# Antibody side-chain swaps against a Coprothermobacter stress response protein

The target is an Asp23/Gls24 family envelope stress response protein from Coprothermobacter, or possibly one domain of it. Its site combines helical and loop residues from near the N-terminus with a stretch much later in the chain.

Target sequence: MKIRIKAKAIAQYLSKVIKSCYGITSVPKSSLKDYASGLVGLYAYDEGVLVRIKDNVVYATVHVVVDPLSPIAAIVKNLRESLDYAFKKLLIKDYEVDVKIHVAKERA

Starting antibody Fv: VH: QVQLQQSGPGLVKPSGTLSLTCAVSGASVNSVYFWSWVRQSPGRGLEWIGGIFLLEVINYSPSLKSRVTMSVDQPKNQFSLHLTSVTAADTAVYYCARDLFGFDYWGQGTLVTVSS VL: DIQLTQSPSSLSVSVGDRVTITCRASQAIGTELAWYQQKPGKAPKLLLYAASTLQSGVPSRFSGSGSGTDFTLTISSLQPEDFATYYCQHDGAENFFGGGTKVEIK

Backbone model:
Amino acid sequence: MKIRIKAKAIAQYLSKVIKSCYGITSVPKSSLKDYASGLVGLYAYDEGVLVRIKDNVVYATVHVVVDPLSPIAAIVKNLRESLDYAFKKLLIKDYEVDVKIHVAKERA
Amino acid sequence: QVQLQQSGPGLVKPSGTLSLTCAVSGASVNSVYFWSWVRQSPGRGLEWIGGIFLLEVINYSPSLKSRVTMSVDQPKNQFSLHLTSVTAADTAVYYCARDLFGFDYWGQGTLVTVSS
Amino acid sequence: DIQLTQSPSSLSVSVGDRVTITCRASQAIGTELAWYQQKPGKAPKLLLYAASTLQSGVPSRFSGSGSGTDFTLTISSLQPEDFATYYCQHDGAENFFGGGTKVEIK
Repeated sequence: MKIRIKAKAIAQYLSKVIKSCYGITSVPKSSLKDYASGLVGLYAYDEGVLVRIKDNVVYATVHVVVDPLSPIAAIVKNLRESLDYAFKKLLIKDYEVDVKIHVAKERA
Repeated sequence: QVQLQQSGPGLVKPSGTLSLTCAVSGASVNSVYFWSWVRQSPGRGLEWIGGIFLLEVINYSPSLKSRVTMSVDQPKNQFSLHLTSVTAADTAVYYCARDLFGFDYWGQGTLVTVSS
Repeated sequence: DIQLTQSPSSLSVSVGDRVTITCRASQAIGTELAWYQQKPGKAPKLLLYAASTLQSGVPSRFSGSGSGTDFTLTISSLQPEDFATYYCQHDGAENFFGGGTKVEIK
């Protein structure tokens, strides 16, 4: 079935999901707008998320910030499971997720 | 069949709050659509106000963002619009609508007049 | 913000005429464009989405073309029920409408 959801809606929803995951301290405010400027209608960005739709497949790049002292492997596993559930909620079967982990440089 | 039924007062005093509700039948407000509000004034054409996606993502028009609030009553399968600090410039026909790739189902429209 | 400029603002035409309406976006929007028909006292009706995809139940005399910044709605042979105002809309995360094109009886 053809994907019928706006790429921006996907990006906004995934951004909300990742911000609510345990162990995620923040998401970077992305300047990925420049990367998206050459793509027409099927490319979207929101805080920490870049979404591309190509050949009826959703490609999501997700950027999150974690505490260096945290159990990063467990955080990433939980994040991927949360994203899989999010795609199920969106009724999207064909997707790929690339997770970019950023370690917090400074803490309060 | 999807139907959107609007309700709310058609007269609002200046500086007051405009409040409208859209009752949805034939579909769930917890589905993969933006449940949206659009308005139309006689001289200004169509203007999107905002939309709610999957109960959690809310987009507001940049020009109205400071004065607009939207919400969902999932048990009643309804979504609502609140616009504060209204002036005569907010007099318009207000529509609720469902958005997927364009607004495919619309409410009947509610003329809201801002007048003392 | 993306601005949509429709032209012409109005047309005087006869039944059977070919009607062409244009919509220009202030920056590239791919194919994220929809077209609506509106008759007085009624809500807009979706005609096309994704620039050229016909909405279910819309007659085949309506067609759309374009990508990027320049888009066209065509009515191949105008029918009496087609006298209305037509709007384009950027169908993105933020939704912006064109100013409309009124199609009137000559």

Numbering runs sequentially along each chain, without an antibody numbering scheme. All structures and effects on binding are computed judgements of a predicted interface, not measurements.

## Trial 1: heavy-chain V32→P and L100→Y

Together, V32→P and L100→Y are predicted to improve binding, and the variant becomes the current lead. In CDR-H1, proline keeps valine's contacts with target I5 and L90 and also reaches L91. In CDR-H3, tyrosine lies against target R4, as leucine did. This trial alone cannot divide the credit.

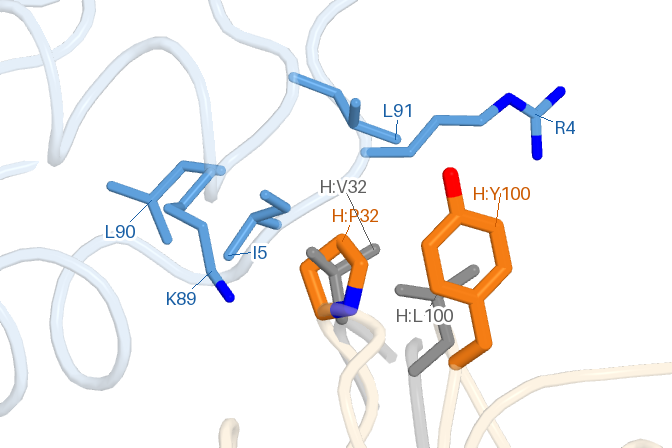
Heavy-chain V32→P and L100→Y near target R4, I5, L90 and L91, with old side chains gray, new ones orange and target residues blue. Here and below, any dashes link polar atoms that lie close in one sampled model; the text counts only contacts that most of the models share.

## Trial 2: heavy-chain P32→V

Reverting with P32→V weakens the modelled interaction and leaves no reliable pose. With tyrosine at 100, proline is therefore preferred, perhaps because its ring stiffens the loop against target I5, L90 and L91.

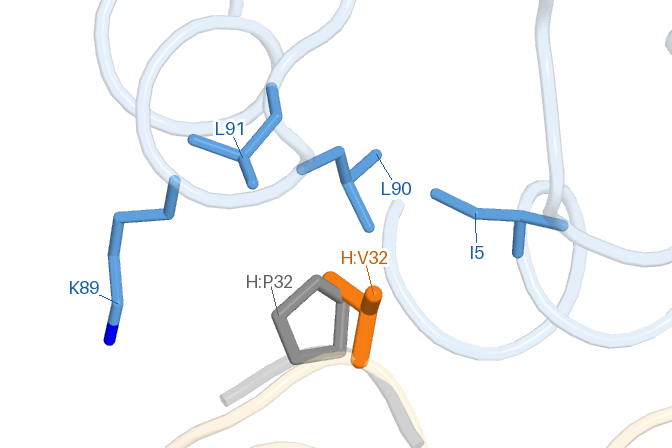
Heavy-chain P32→V beside target I5, L90 and L91.

## Trial 3: heavy-chain N30→R and Y100→H

Predicted affinity is lower with N30→R and Y100→H, and the pose is uncertain. N30 hydrogen-bonds to target K89, which arginine might repel. Histidine offers target R4 a smaller ring than tyrosine does. Either swap could be responsible.

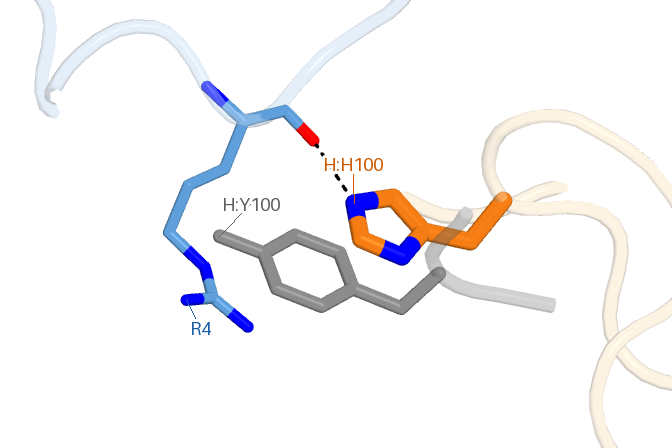
Heavy-chain Y100→H beside target R4.

## Trial 4: heavy-chain D99→W

D99→W is predicted to impair binding. The CDR-H3 aspartate forms a salt bridge with target K6, which a bulky, neutral indole cannot reproduce. That probably explains the loss, although the variant cannot be placed confidently.

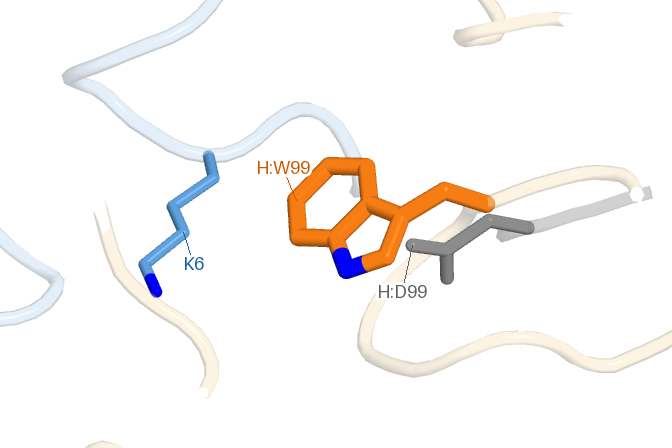
Heavy-chain D99→W beside target K6.

## Trial 5: heavy-chain F53→I and F101→D

Combining F53→I with F101→D brings a large predicted loss and no dependable pose. F53, in CDR-H2, nestles among target I5, A9, Y13 and L90, a patch that isoleucine may fill poorly. Aspartate meanwhile replaces a ring resting on target R4 with a short, charged group.

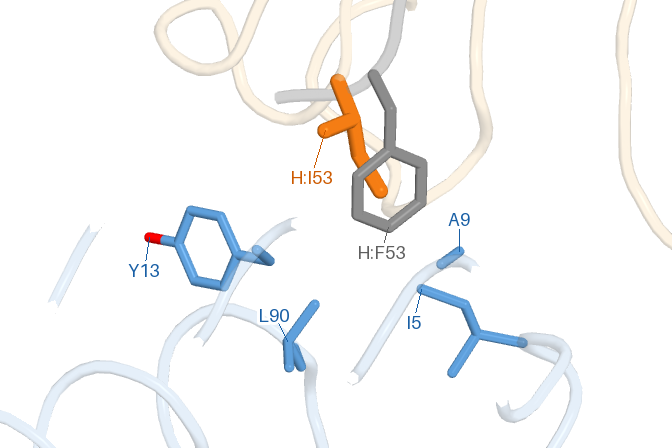
Heavy-chain F53→I among target I5, A9, Y13 and L90.

## Trial 6: heavy-chain N59→Y and Y100→E

The modelled interaction gets much weaker with N59→Y and Y100→E. Tyrosine may be too long to keep N59's hydrogen bond to target Q12. Glutamate could in principle pair with target R4, but no trustworthy pose emerges to support that.

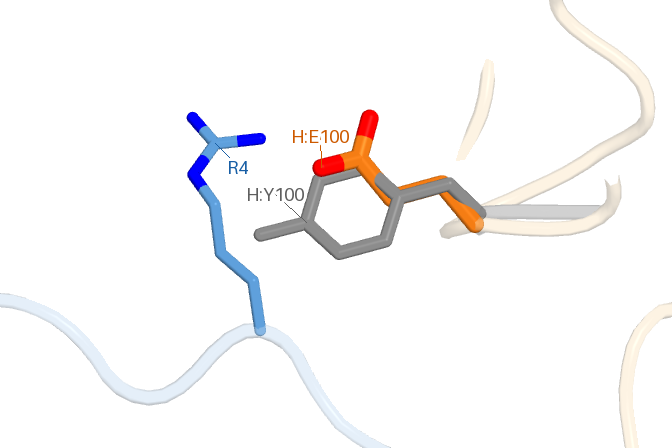
Heavy-chain Y100→E near target R4, with the variant laid onto the earlier pose.

## Trial 7: heavy-chain P32→V and L54→A

P32→V with L54→A is predicted to impair binding severely, leaving the docking unresolved. The loss exceeds that of P32→V alone, which implicates L54. Alanine is probably too short to cover target Y13 and L90 as this CDR-H2 leucine does.

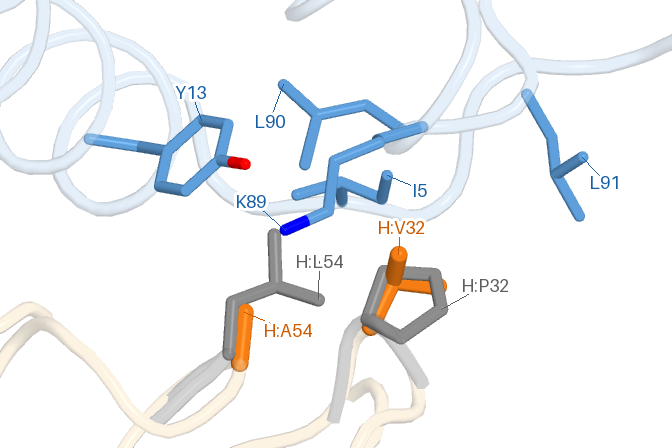
Heavy-chain P32→V and L54→A near target I5, Y13, L90 and L91.

## Trial 8: heavy-chain V57→T and light-chain D91→Y

Predicted affinity falls sharply with heavy-chain V57→T and light-chain D91→Y, and no pose is convincing. Threonine adds a hydroxyl where valine rests on target Q12 and Y13, while tyrosine removes the CDR-L3 salt bridge to target K6. Their effects cannot be separated.

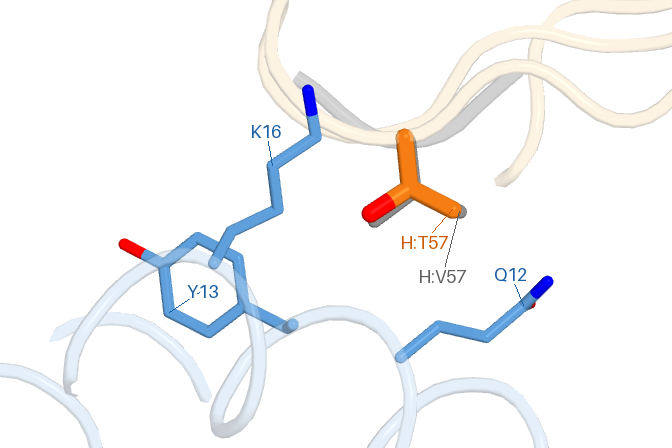
Heavy-chain V57→T near target Q12, Y13 and K16, with the variant laid onto the earlier pose.

## Trial 9: heavy-chain P32→V and Y100→G

With P32→V and Y100→G, predicted binding is essentially unchanged, and the current lead stays. Valine gives up target L91. Glycine trades packing on target R4 for a backbone hydrogen bond to K6, and heavy-chain E56 gains a salt bridge to target K89. Since P32→V alone is unfavorable, glycine appears to compensate.

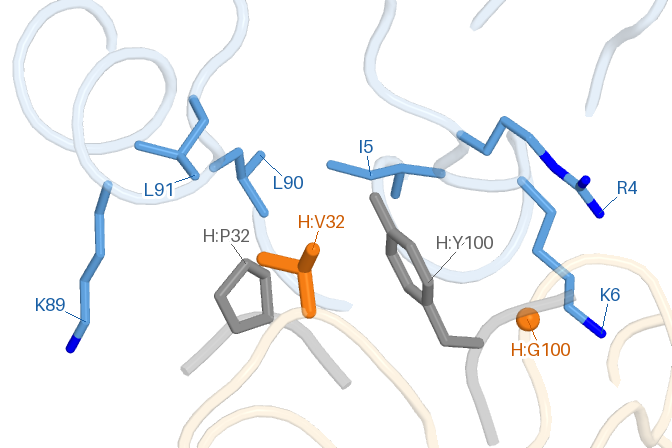
Heavy-chain P32→V and Y100→G near target R4, I5, K6, L90 and L91.

## Trial 10: light-chain T31→N

T31→N makes no appreciable difference to predicted affinity and is not kept. Neither side chain at this CDR-L1 position touches the target consistently.

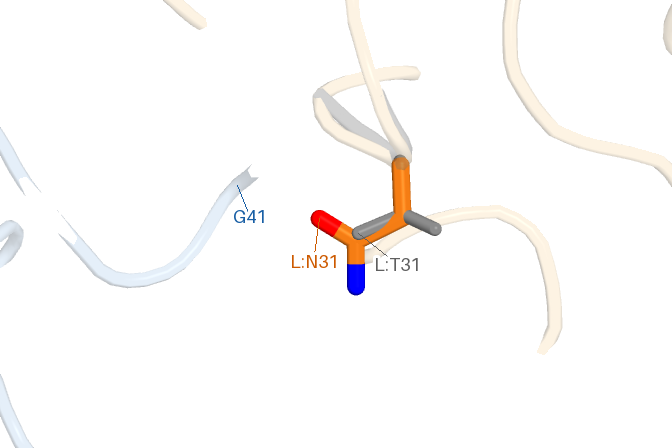
Light-chain T31→N and target G41, with the old binder laid onto the new pose.

## Trial 11: heavy-chain N30→E and L54→W

A predicted loss follows N30→E and L54→W. Glutamate might be expected to suit target K89, N30's hydrogen-bond partner, whereas tryptophan may crowd target Y13 and L90. Without a reliable pose, neither idea can be checked.

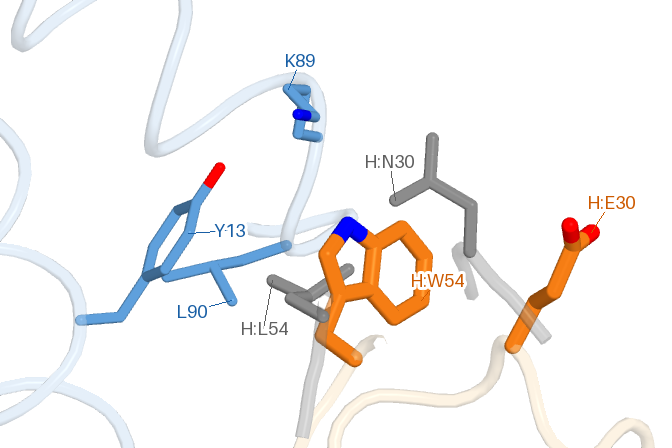
Heavy-chain L54→W and N30→E near target Y13, K89 and L90.

## Trial 12: heavy-chain F53→H and light-chain D91→G

Heavy-chain F53→H and light-chain D91→G make the modelled interaction far weaker, with no settled pose. Histidine brings polarity to the hydrophobic patch around target I5 and L90, and glycine removes a carboxylate paired with target K6. Both plausibly contribute.

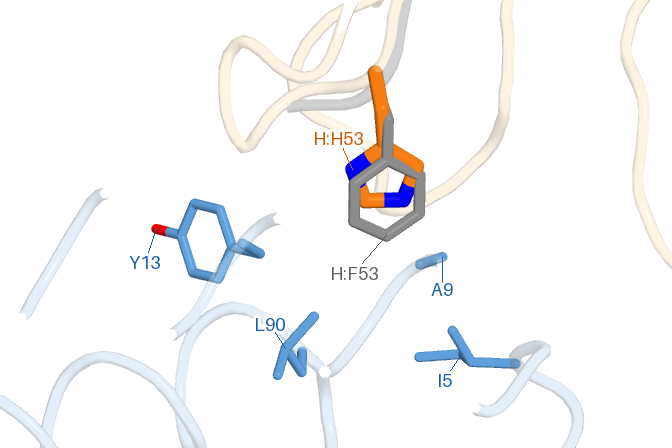
Heavy-chain F53→H among target I5, A9, Y13 and L90, with the variant laid onto the earlier pose.

## Trial 13: heavy-chain Y100→N

Predicted affinity is higher with Y100→N, which enters the current lead. Asparagine only grazes target R4, where tyrosine packed against it, so the contacts do not explain the gain. As with glycine, the result suggests that this position needs no large ring.

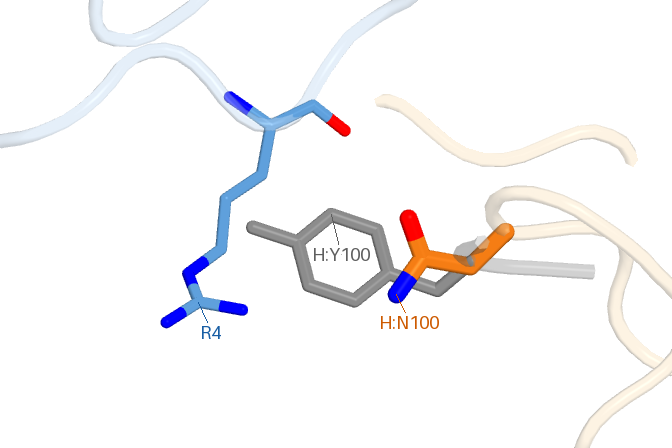
Heavy-chain Y100→N beside target R4.

## Trial 14: heavy-chain F34→W and light-chain N95→Q

Heavy-chain F34→W and light-chain N95→Q give a predicted gain, and both are carried forward. The larger CDR-H1 ring keeps target A9 and extends to Q12, while heavy-chain E56 gains a backbone hydrogen bond to target K16. Light-chain position 95 makes no lasting contact before or after, so tryptophan is the likelier cause, though it is not tested alone.

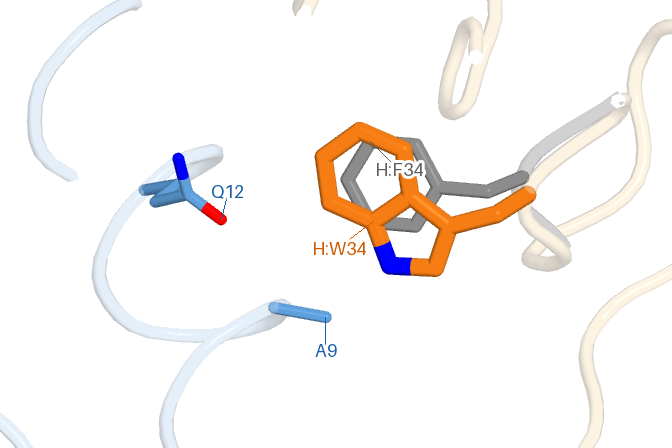
Heavy-chain F34→W beside target A9 and Q12.

## Trial 15: heavy-chain L54→R and E56→R

L54→R with E56→R is predicted to impair binding greatly, and the antibody adopts a different pose. Position 54 leaves target Y13 and L90 to touch A9 and hydrogen-bond to Q12. Position 56 loses target Y13 and K16 and ends up near the like charge of K6. Added positive charge probably suits this lysine-rich site poorly.

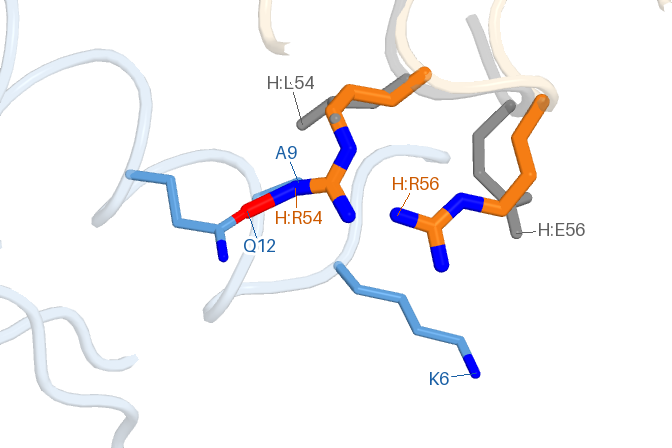
Heavy-chain L54→R and E56→R near target K6, A9 and Q12, with the old binder laid onto the new pose.

## Trial 16: heavy-chain L54→P

On its own, L54→P causes a large predicted loss and leaves the pose in doubt. Proline likely cannot match leucine's reach to target Y13 and L90, and it may also distort CDR-H2.

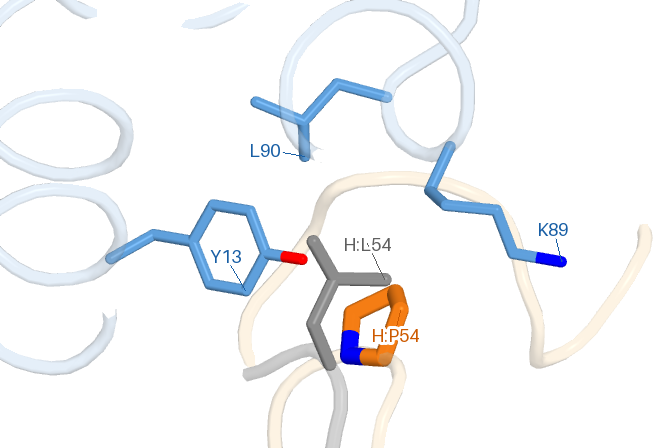
Heavy-chain L54→P near target Y13, K89 and L90.

## Trial 17: heavy-chain Y33→D and F101→M

The modelled interaction gets stronger with Y33→D and F101→M, and both join the current lead. Y33 only brushes target R4, and aspartate has no persistent contact. Methionine keeps R4 but gives up phenylalanine's contacts with target I5, K6 and V40.

Nearby, heavy-chain D99 recovers its salt bridge to target K6, and N100 now rests on R4 with a backbone hydrogen bond. Light-chain D91 loses a backbone hydrogen bond to K6. A flexible methionine may let CDR-H3 settle, or aspartate may complement the basic surface, but neither effect is isolated.

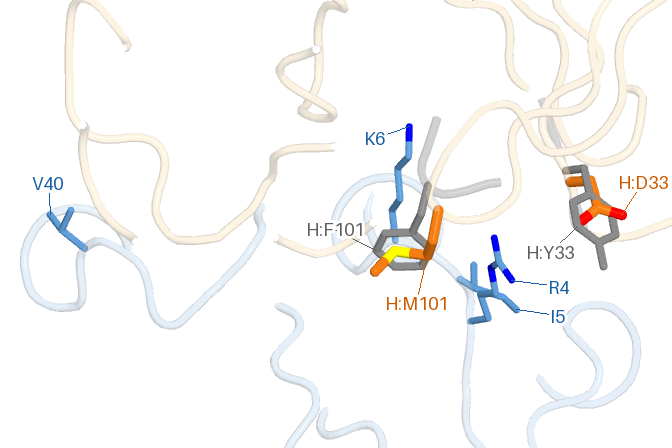
Heavy-chain F101→M and Y33→D near target R4, I5, K6 and V40.

## The final design

The best design overall comes from trial 17, with a confidently modelled interface and much higher predicted affinity than the start. It carries heavy-chain V32→P, Y33→D, F34→W, L100→N and F101→M, plus light-chain N95→Q.

Final sequence: VH: QVQLQQSGPGLVKPSGTLSLTCAVSGASVNSPDWWSWVRQSPGRGLEWIGGIFLLEVINYSPSLKSRVTMSVDQPKNQFSLHLTSVTAADTAVYYCARDNMGFDYWGQGTLVTVSS VL: DIQLTQSPSSLSVSVGDRVTITCRASQAIGTELAWYQQKPGKAPKLLLYAASTLQSGVPSRFSGSGSGTDFTLTISSLQPEDFATYYCQHDGAEQFFGGGTKVEIK

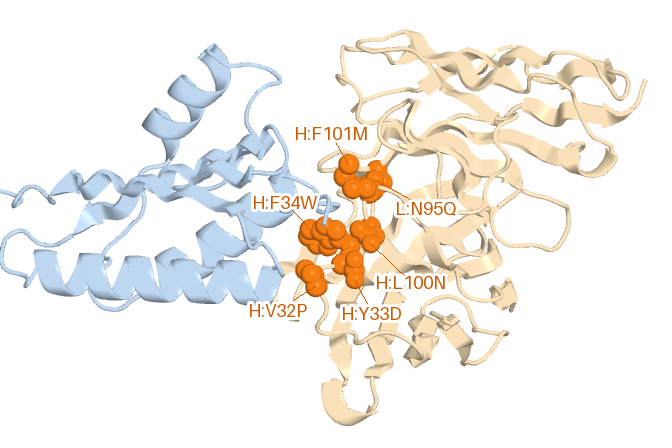
The final complex, with the target pale blue, the binder pale orange and side chains that differ from the start as orange spheres.

## What the target wants

The predictions favor hydrophobic cover for target I5, A9, Y13, L90 and L91, supplied by heavy-chain P32, W34, F53, L54 and V57. Proline at 32 and leucine at 54 have support from single swaps, while the others rest on paired ones.

Around this core, they favor carboxylates at heavy-chain 99 and light-chain 91 for target K6. Heavy-chain N59 hydrogen-bonds to target Q12, and E56 makes a backbone hydrogen bond to K16. Target R4 is met by a small polar residue at heavy-chain 100 and methionine at 101, helped by light-chain Y49 and Q55.

The predictions argue against replacing heavy-chain L54 or removing the aspartates that pair with K6. Variants that alter heavy-chain F53 or add arginine near the target's lysines also fare poorly, though always alongside another swap.